Engineer: An exposed loop leucine stands out at this site, with several binder side chains gathered around it. The target is a T9SS type A sorting domain-containing protein from Calditrichota, and the binder is a 70-residue helical minibinder.

Target sequence: MTGVGWAAQNQIFSAADHSLPALQQNQPNPFKYSTRIEYQLPGTNQVILKIYNILGQEIKTLVNEIQNEGIYTVEWDGTDWQGSEVAGGIYFCRLHTGDLVQTRRIILLK

Starting binder: DEEEEELSEMVKEFSLKDFEEIRNDAMEEMGGVSDEMSEAEFDRFVRLLRKRGREVRKEVRARRGGKAQQ

Predicted complex (target, then binder):
Amino acid sequence: MTGVGWAAQNQIFSAADHSLPALQQNQPNPFKYSTRIEYQLPGTNQVILKIYNILGQEIKTLVNEIQNEGIYTVEWDGTDWQGSEVAGGIYFCRLHTGDLVQTRRIILLK
Amino acid sequence: DEEEEELSEMVKEFSLKDFEEIRNDAMEEMGGVSDEMSEAEFDRFVRLLRKRGREVRKEVRARRGGKAQQ
Repeated sequence: MTGVGWAAQNQIFSAADHSLPALQQNQPNPFKYSTRIEYQLPGTNQVILKIYNILGQEIKTLVNEIQNEGIYTVEWDGTDWQGSEVAGGIYFCRLHTGDLVQTRRIILLK
Repeated sequence: DEEEEELSEMVKEFSLKDFEEIRNDAMEEMGGVSDEMSEAEFDRFVRLLRKRGREVRKEVRARRGGKAQQ
């Protein structure tokens, strides 16, 4: 989405609300040890970033604070809120900021 | 409480292929999902994931010879 194209590059702002947060696909994905989750905020807002397992059980909250406009990177090491390793599988990462939410699929390999 | 334990045990029974099947089936039943699911949409998606998970678990257990438990 950072590439240049005719209207596509300019139009990603027009086709969607160009003030929308951009939650990126985590890298690496799949991952074994840790993965980086990057997102962009267009302005100051409360930010909540959580990990859920495939059945929607909450595993961990990675971010819960007010953050200013900017680009953020957060790591997840495949542990739950108690610090215990979780099973390999499919997880969801959800970003809440303001009235907007975005979701990415994360794959943990064991 | 009892449901939470059941779900946690259920997750342990699945392979990665099972997880992908569960997700794909739930997405199809919703008519697709977007990266921008609302909280209500995510709640519905979770309900479908759990429904499909229970169905897949029954299939897995049936393939192991009826009553055999993992």

Analyst: That leucine is the target's L55. Every structure and outcome here is computed, not measured. Each step is compared with the incumbent, the best design so far.

Engineer: What does F42Y do in the binder's third helix?

Analyst: It is expected to hurt badly. F42 rests against the target's Y52 and R94, while the tyrosine variant cannot be placed reliably. The added hydroxyl may lack a partner there, a costly situation for a buried polar group.

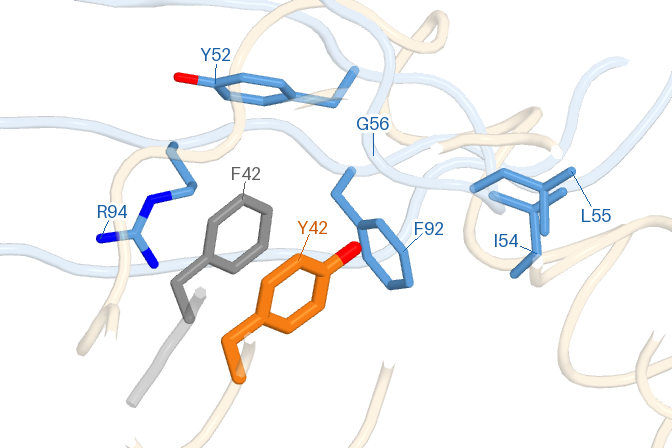
F42Y overlaid on the earlier pose near target Y52, F92 and R94, with the old side chain gray, the new one orange and target residues blue. Dashes in these pictures mark polar contacts in a single prediction; the discussion ignores those that don't recur across predictions.

Engineer: And E4I, early in the first helix?

Analyst: Predicted binding is much weaker. E4 hydrogen-bonds to the target's Q57, partly through backbone. Isoleucine's side chain cannot form such bonds, which may be why the model finds no dependable arrangement.

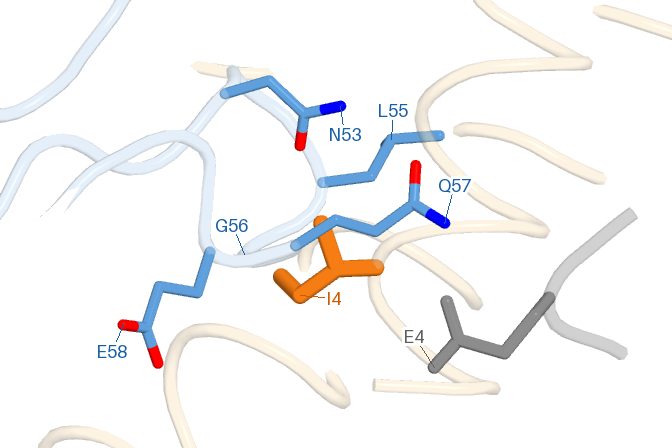
E4I overlaid on the earlier pose near target L55 and Q57.

Engineer: What about S38E, in the loop before the third helix?

Analyst: The variant is far less likely to bind, by the model. S38 only grazes the target's R94 and V101, and glutamate's position is uncertain. Such light contacts do not explain so large a loss.

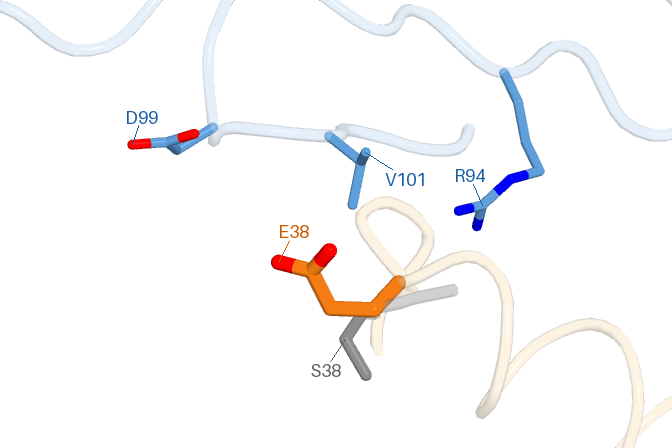
S38E overlaid on the earlier pose near target R94, D99 and V101.

Engineer: Next door, how does M37V fare?

Analyst: It is expected to be a much weaker binder. M37 lies against the target's T103 and has a backbone hydrogen bond with R94. Valine leaves the docking unresolved, perhaps because its short, branched side chain cannot follow methionine's path.

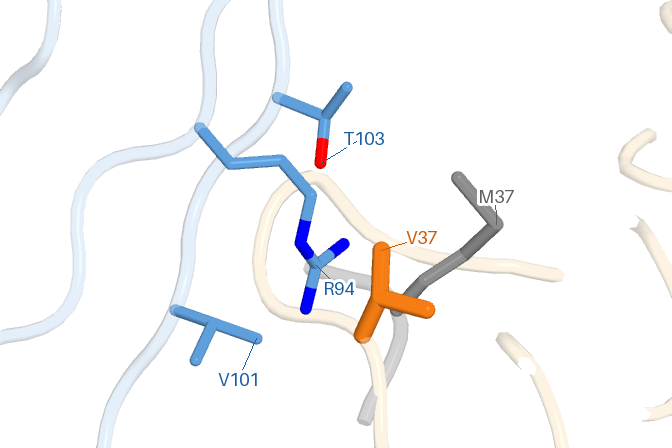
M37V overlaid on the earlier pose near target R94, V101 and T103.

Engineer: What happens with E39P, near the start of the third helix?

Analyst: Predicted binding is weaker. E39 touches the target's H96. Proline keeps that contact and adds V101, while binder E36 gains a hydrogen bond to target Q102. These gains do not explain the decline, though losing a negative charge near the target's R94 might.

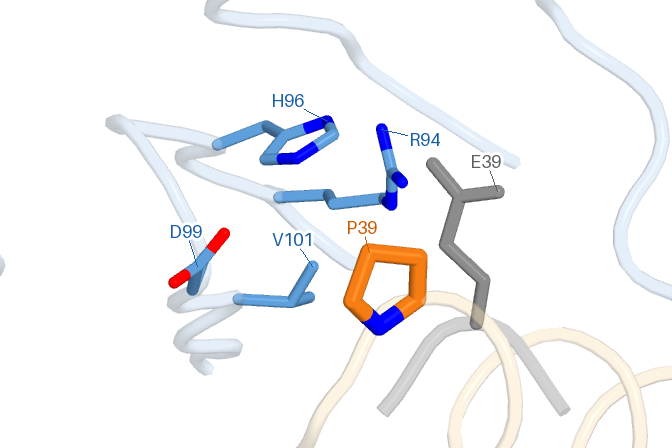
E39P beside target R94, H96 and V101.

Engineer: Back in the loop, what about D35L?

Analyst: That edit is expected to hurt severely. D35 pairs backbone to backbone with the target's T103 and forms a salt bridge with R104. Leucine cannot make that bridge, and the complex becomes uncertain, suggesting that the charge pair anchors the loop.

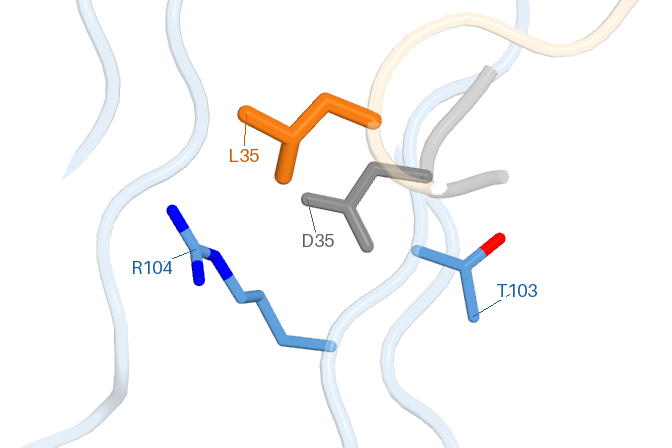
D35L beside target T103 and R104.

Engineer: How does L7H do in the first helix?

Analyst: By the model, it is much less likely to bind. L7 nestles against the target's L55 and Q57, whereas histidine yields no trustworthy placement. A polar ring is probably a poor match for the target's leucine.

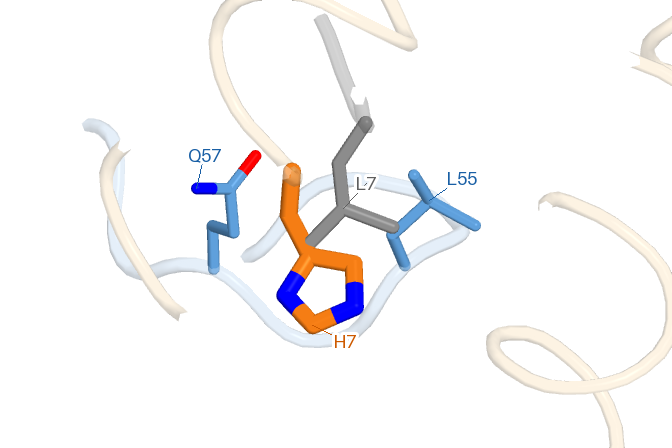
L7H beside target L55 and Q57.

Engineer: And L7R?

Analyst: Predicted binding is again far weaker, with no settled complex. Arginine would bring a long, charged side chain to L55 and Q57, and neither offers an opposite charge.

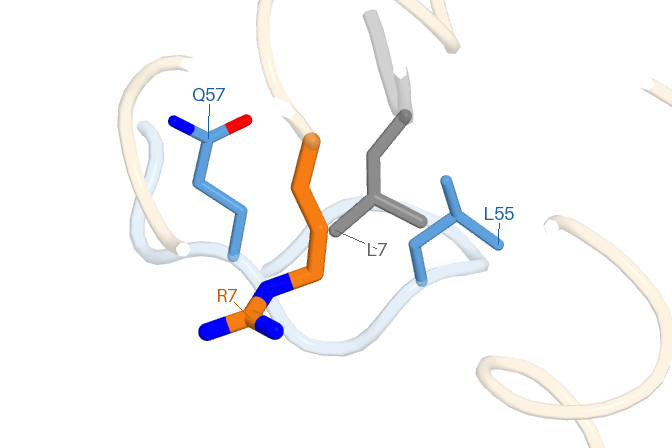
L7R beside target L55 and Q57.

Engineer: What about L7Y?

Analyst: It too is expected to be a much weaker binder, and its contacts cannot be read reliably. All three replacements are more polar than leucine and differently shaped, so I infer that the spot beside L55 suits a compact aliphatic group.

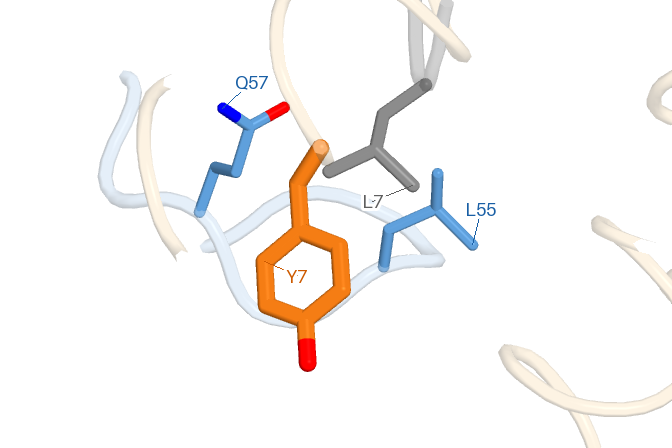
L7Y beside target L55 and Q57.

Engineer: Returning to the loop, what does M37I give?

Analyst: Much weaker predicted binding. The contacts with target T103 and R94 give way to an uncertain placement. Isoleucine and valine both branch right next to the backbone, so hydrophobicity without methionine's flexible reach seems insufficient.

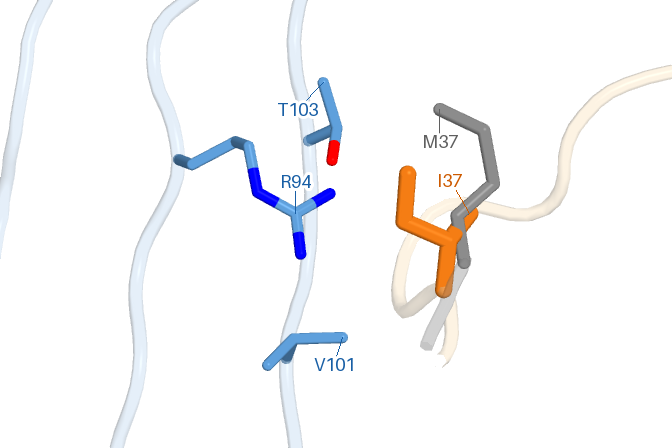
M37I overlaid on the earlier pose near target R94, V101 and T103.

Engineer: How about R23K, in the second helix?

Analyst: It is expected to hurt greatly. R23 lies across the target's I54, F92 and R105, close to the like charge of R105. The lysine variant does not dock convincingly. It may keep the repulsion while fitting that surface less well.

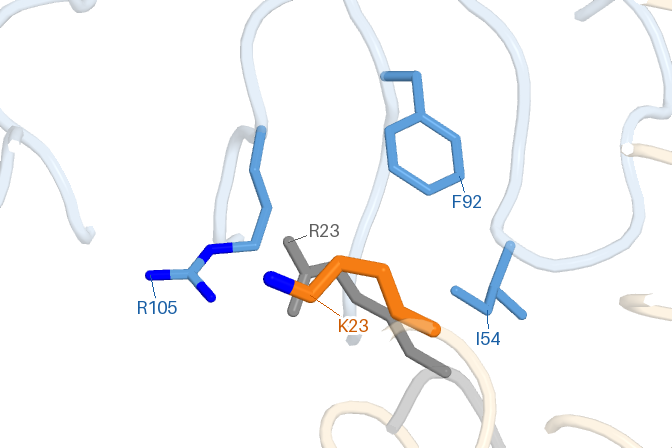
R23K beside target I54, F92 and R105.

Engineer: And E20R, on the same helix?

Analyst: That design is far less likely to bind, by the model. E20 leans on the target's I90, but arginine holds no consistent contact with the target. Reversing the charge may be unfavorable with target R105 and binder R23 in the neighborhood.

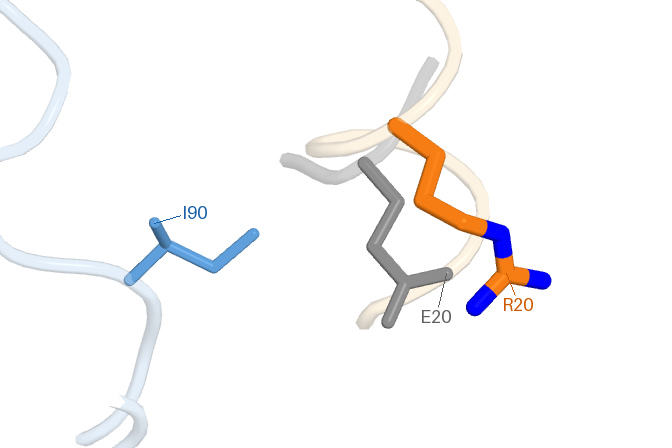
E20R beside target I90.

Engineer: What does F42E do?

Analyst: Predicted binding is far weaker. The aromatic contact with target Y52 and R94 is gone, and no reliable arrangement replaces it. Glutamate could in principle pair with R94, but a broad nonpolar face appears to matter more here.

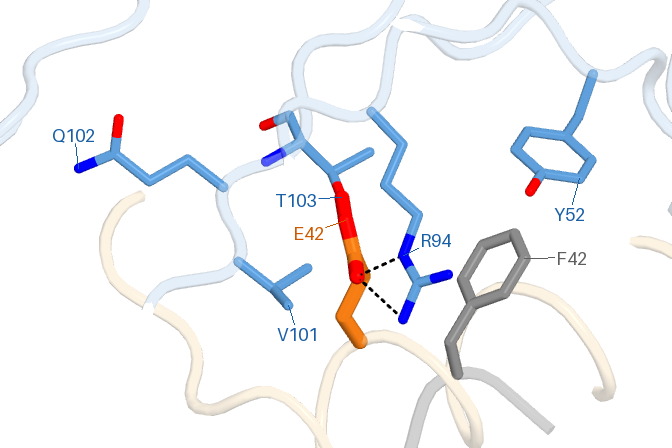
F42E beside target Y52 and R94.

Engineer: And F42W?

Analyst: It is expected to be a stronger binder, and becomes the incumbent. W42 keeps the target's Y52 and R94 and also reaches F92. Elsewhere, binder E39 gains a salt bridge with R94, E36 a hydrogen bond to Q102, and S8 a backbone hydrogen bond with Q57. The larger ring plausibly covers more of the patch, without tyrosine's hydroxyl or glutamate's charge.

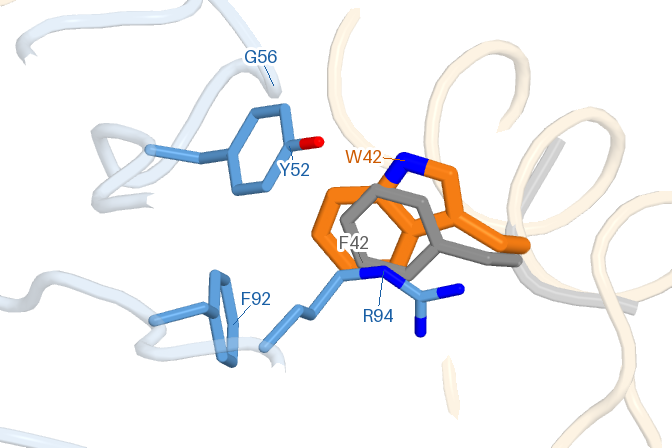
F42W beside target Y52, F92 and R94.

Engineer: With W42 in place, what does E20N do?

Analyst: It is expected to hurt considerably. Glutamate touches the target's I90, while the asparagine variant has no clear placement. Both asparagine and arginine remove the negative charge, which may matter, but the I90 contact alone does not explain these results.

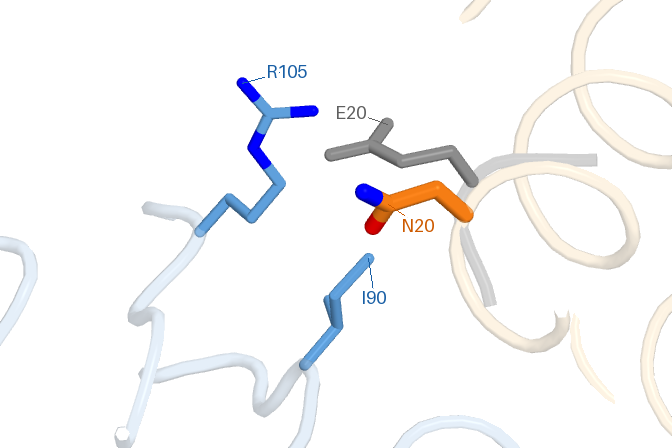
E20N overlaid on the earlier pose near target I90 and R105.

Engineer: What about R23L?

Analyst: This one is more likely to bind, by the model, so the incumbent now carries F42W+R23L. Leucine retains the target's I54, F92 and R105 and adds I90. Unlike lysine, it removes the positive charge beside R105, and it probably suits the surrounding hydrophobic side chains better.

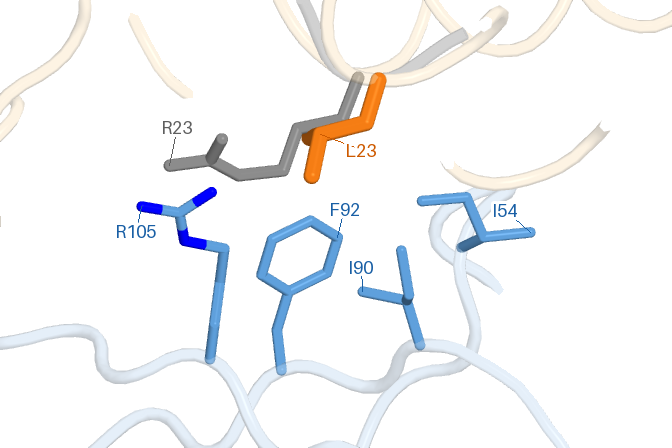
R23L beside target I54, I90, F92 and R105.

Engineer: And F19Q, also in the second helix?

Analyst: Predicted binding is stronger, and the edit joins the incumbent. Like phenylalanine, glutamine contacts the target's I54, G89 and I90, but it also hydrogen-bonds to the I90 backbone. Binder V11 picks up I54, F14 picks up L55 and L16 picks up G89, while L23 loses I54. Satisfying a backbone polar group likely helps, although the repacking may contribute too.

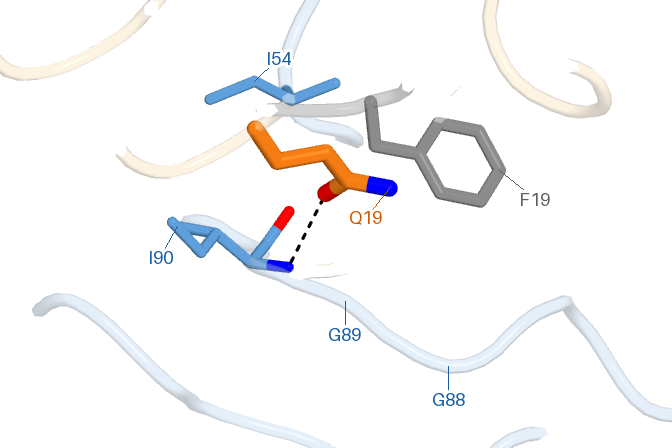
F19Q beside target I54, G89 and I90.

Engineer: Which design comes out best overall?

Analyst: The one with F42W+R23L+F19Q. It is expected to be a much stronger binder than the starting design, and its modelled interface is confident.

Final binder: DEEEEELSEMVKEFSLKDQEEILNDAMEEMGGVSDEMSEAEWDRFVRLLRKRGREVRKEVRARRGGKAQQ

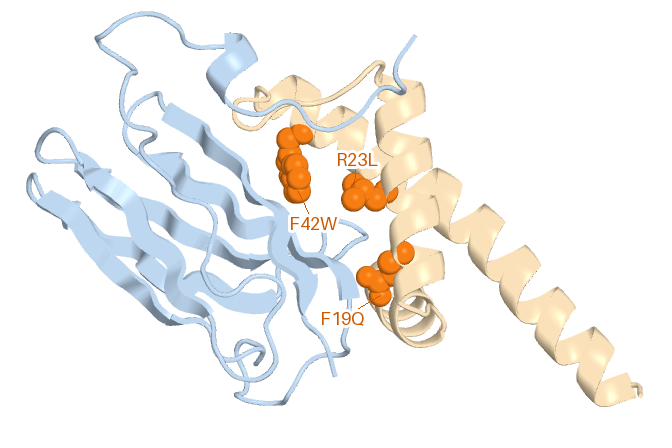
The final complex, with the target pale blue, the binder pale orange and the side chains that differ from the start as orange spheres.

Engineer: So what does this target want from a binder?

Analyst: The predictions favor nonpolar cover over the target's I54, L55, I90 and F92, bordered by well-placed polar groups. Binder L7, M10, V11 and F14 surround L55. A large aromatic at binder position 42 spans Y52, F92 and R94, with L23, F45 and L49 also covering F92. Around the border, Q19 bonds to the I90 backbone, E4 and S8 to Q57, and R50 to the backbone of L55 and G56. The acids D35 and E39 pair with R104 and R94.

In the final model, binder M27, V33, M37 and F45 also gather around the target's W6, and V33 and D35 pair with the nearby backbone, though no step isolates the value of those contacts.

The predictions also favor keeping S38 and E20, for less clear reasons. They argue against polar rings or positive charge at binder position 7, a positive charge at 23, valine or isoleucine at 37, tyrosine or glutamate at 42, proline at 39, and hydrophobic replacements for the acids at 4 and 35.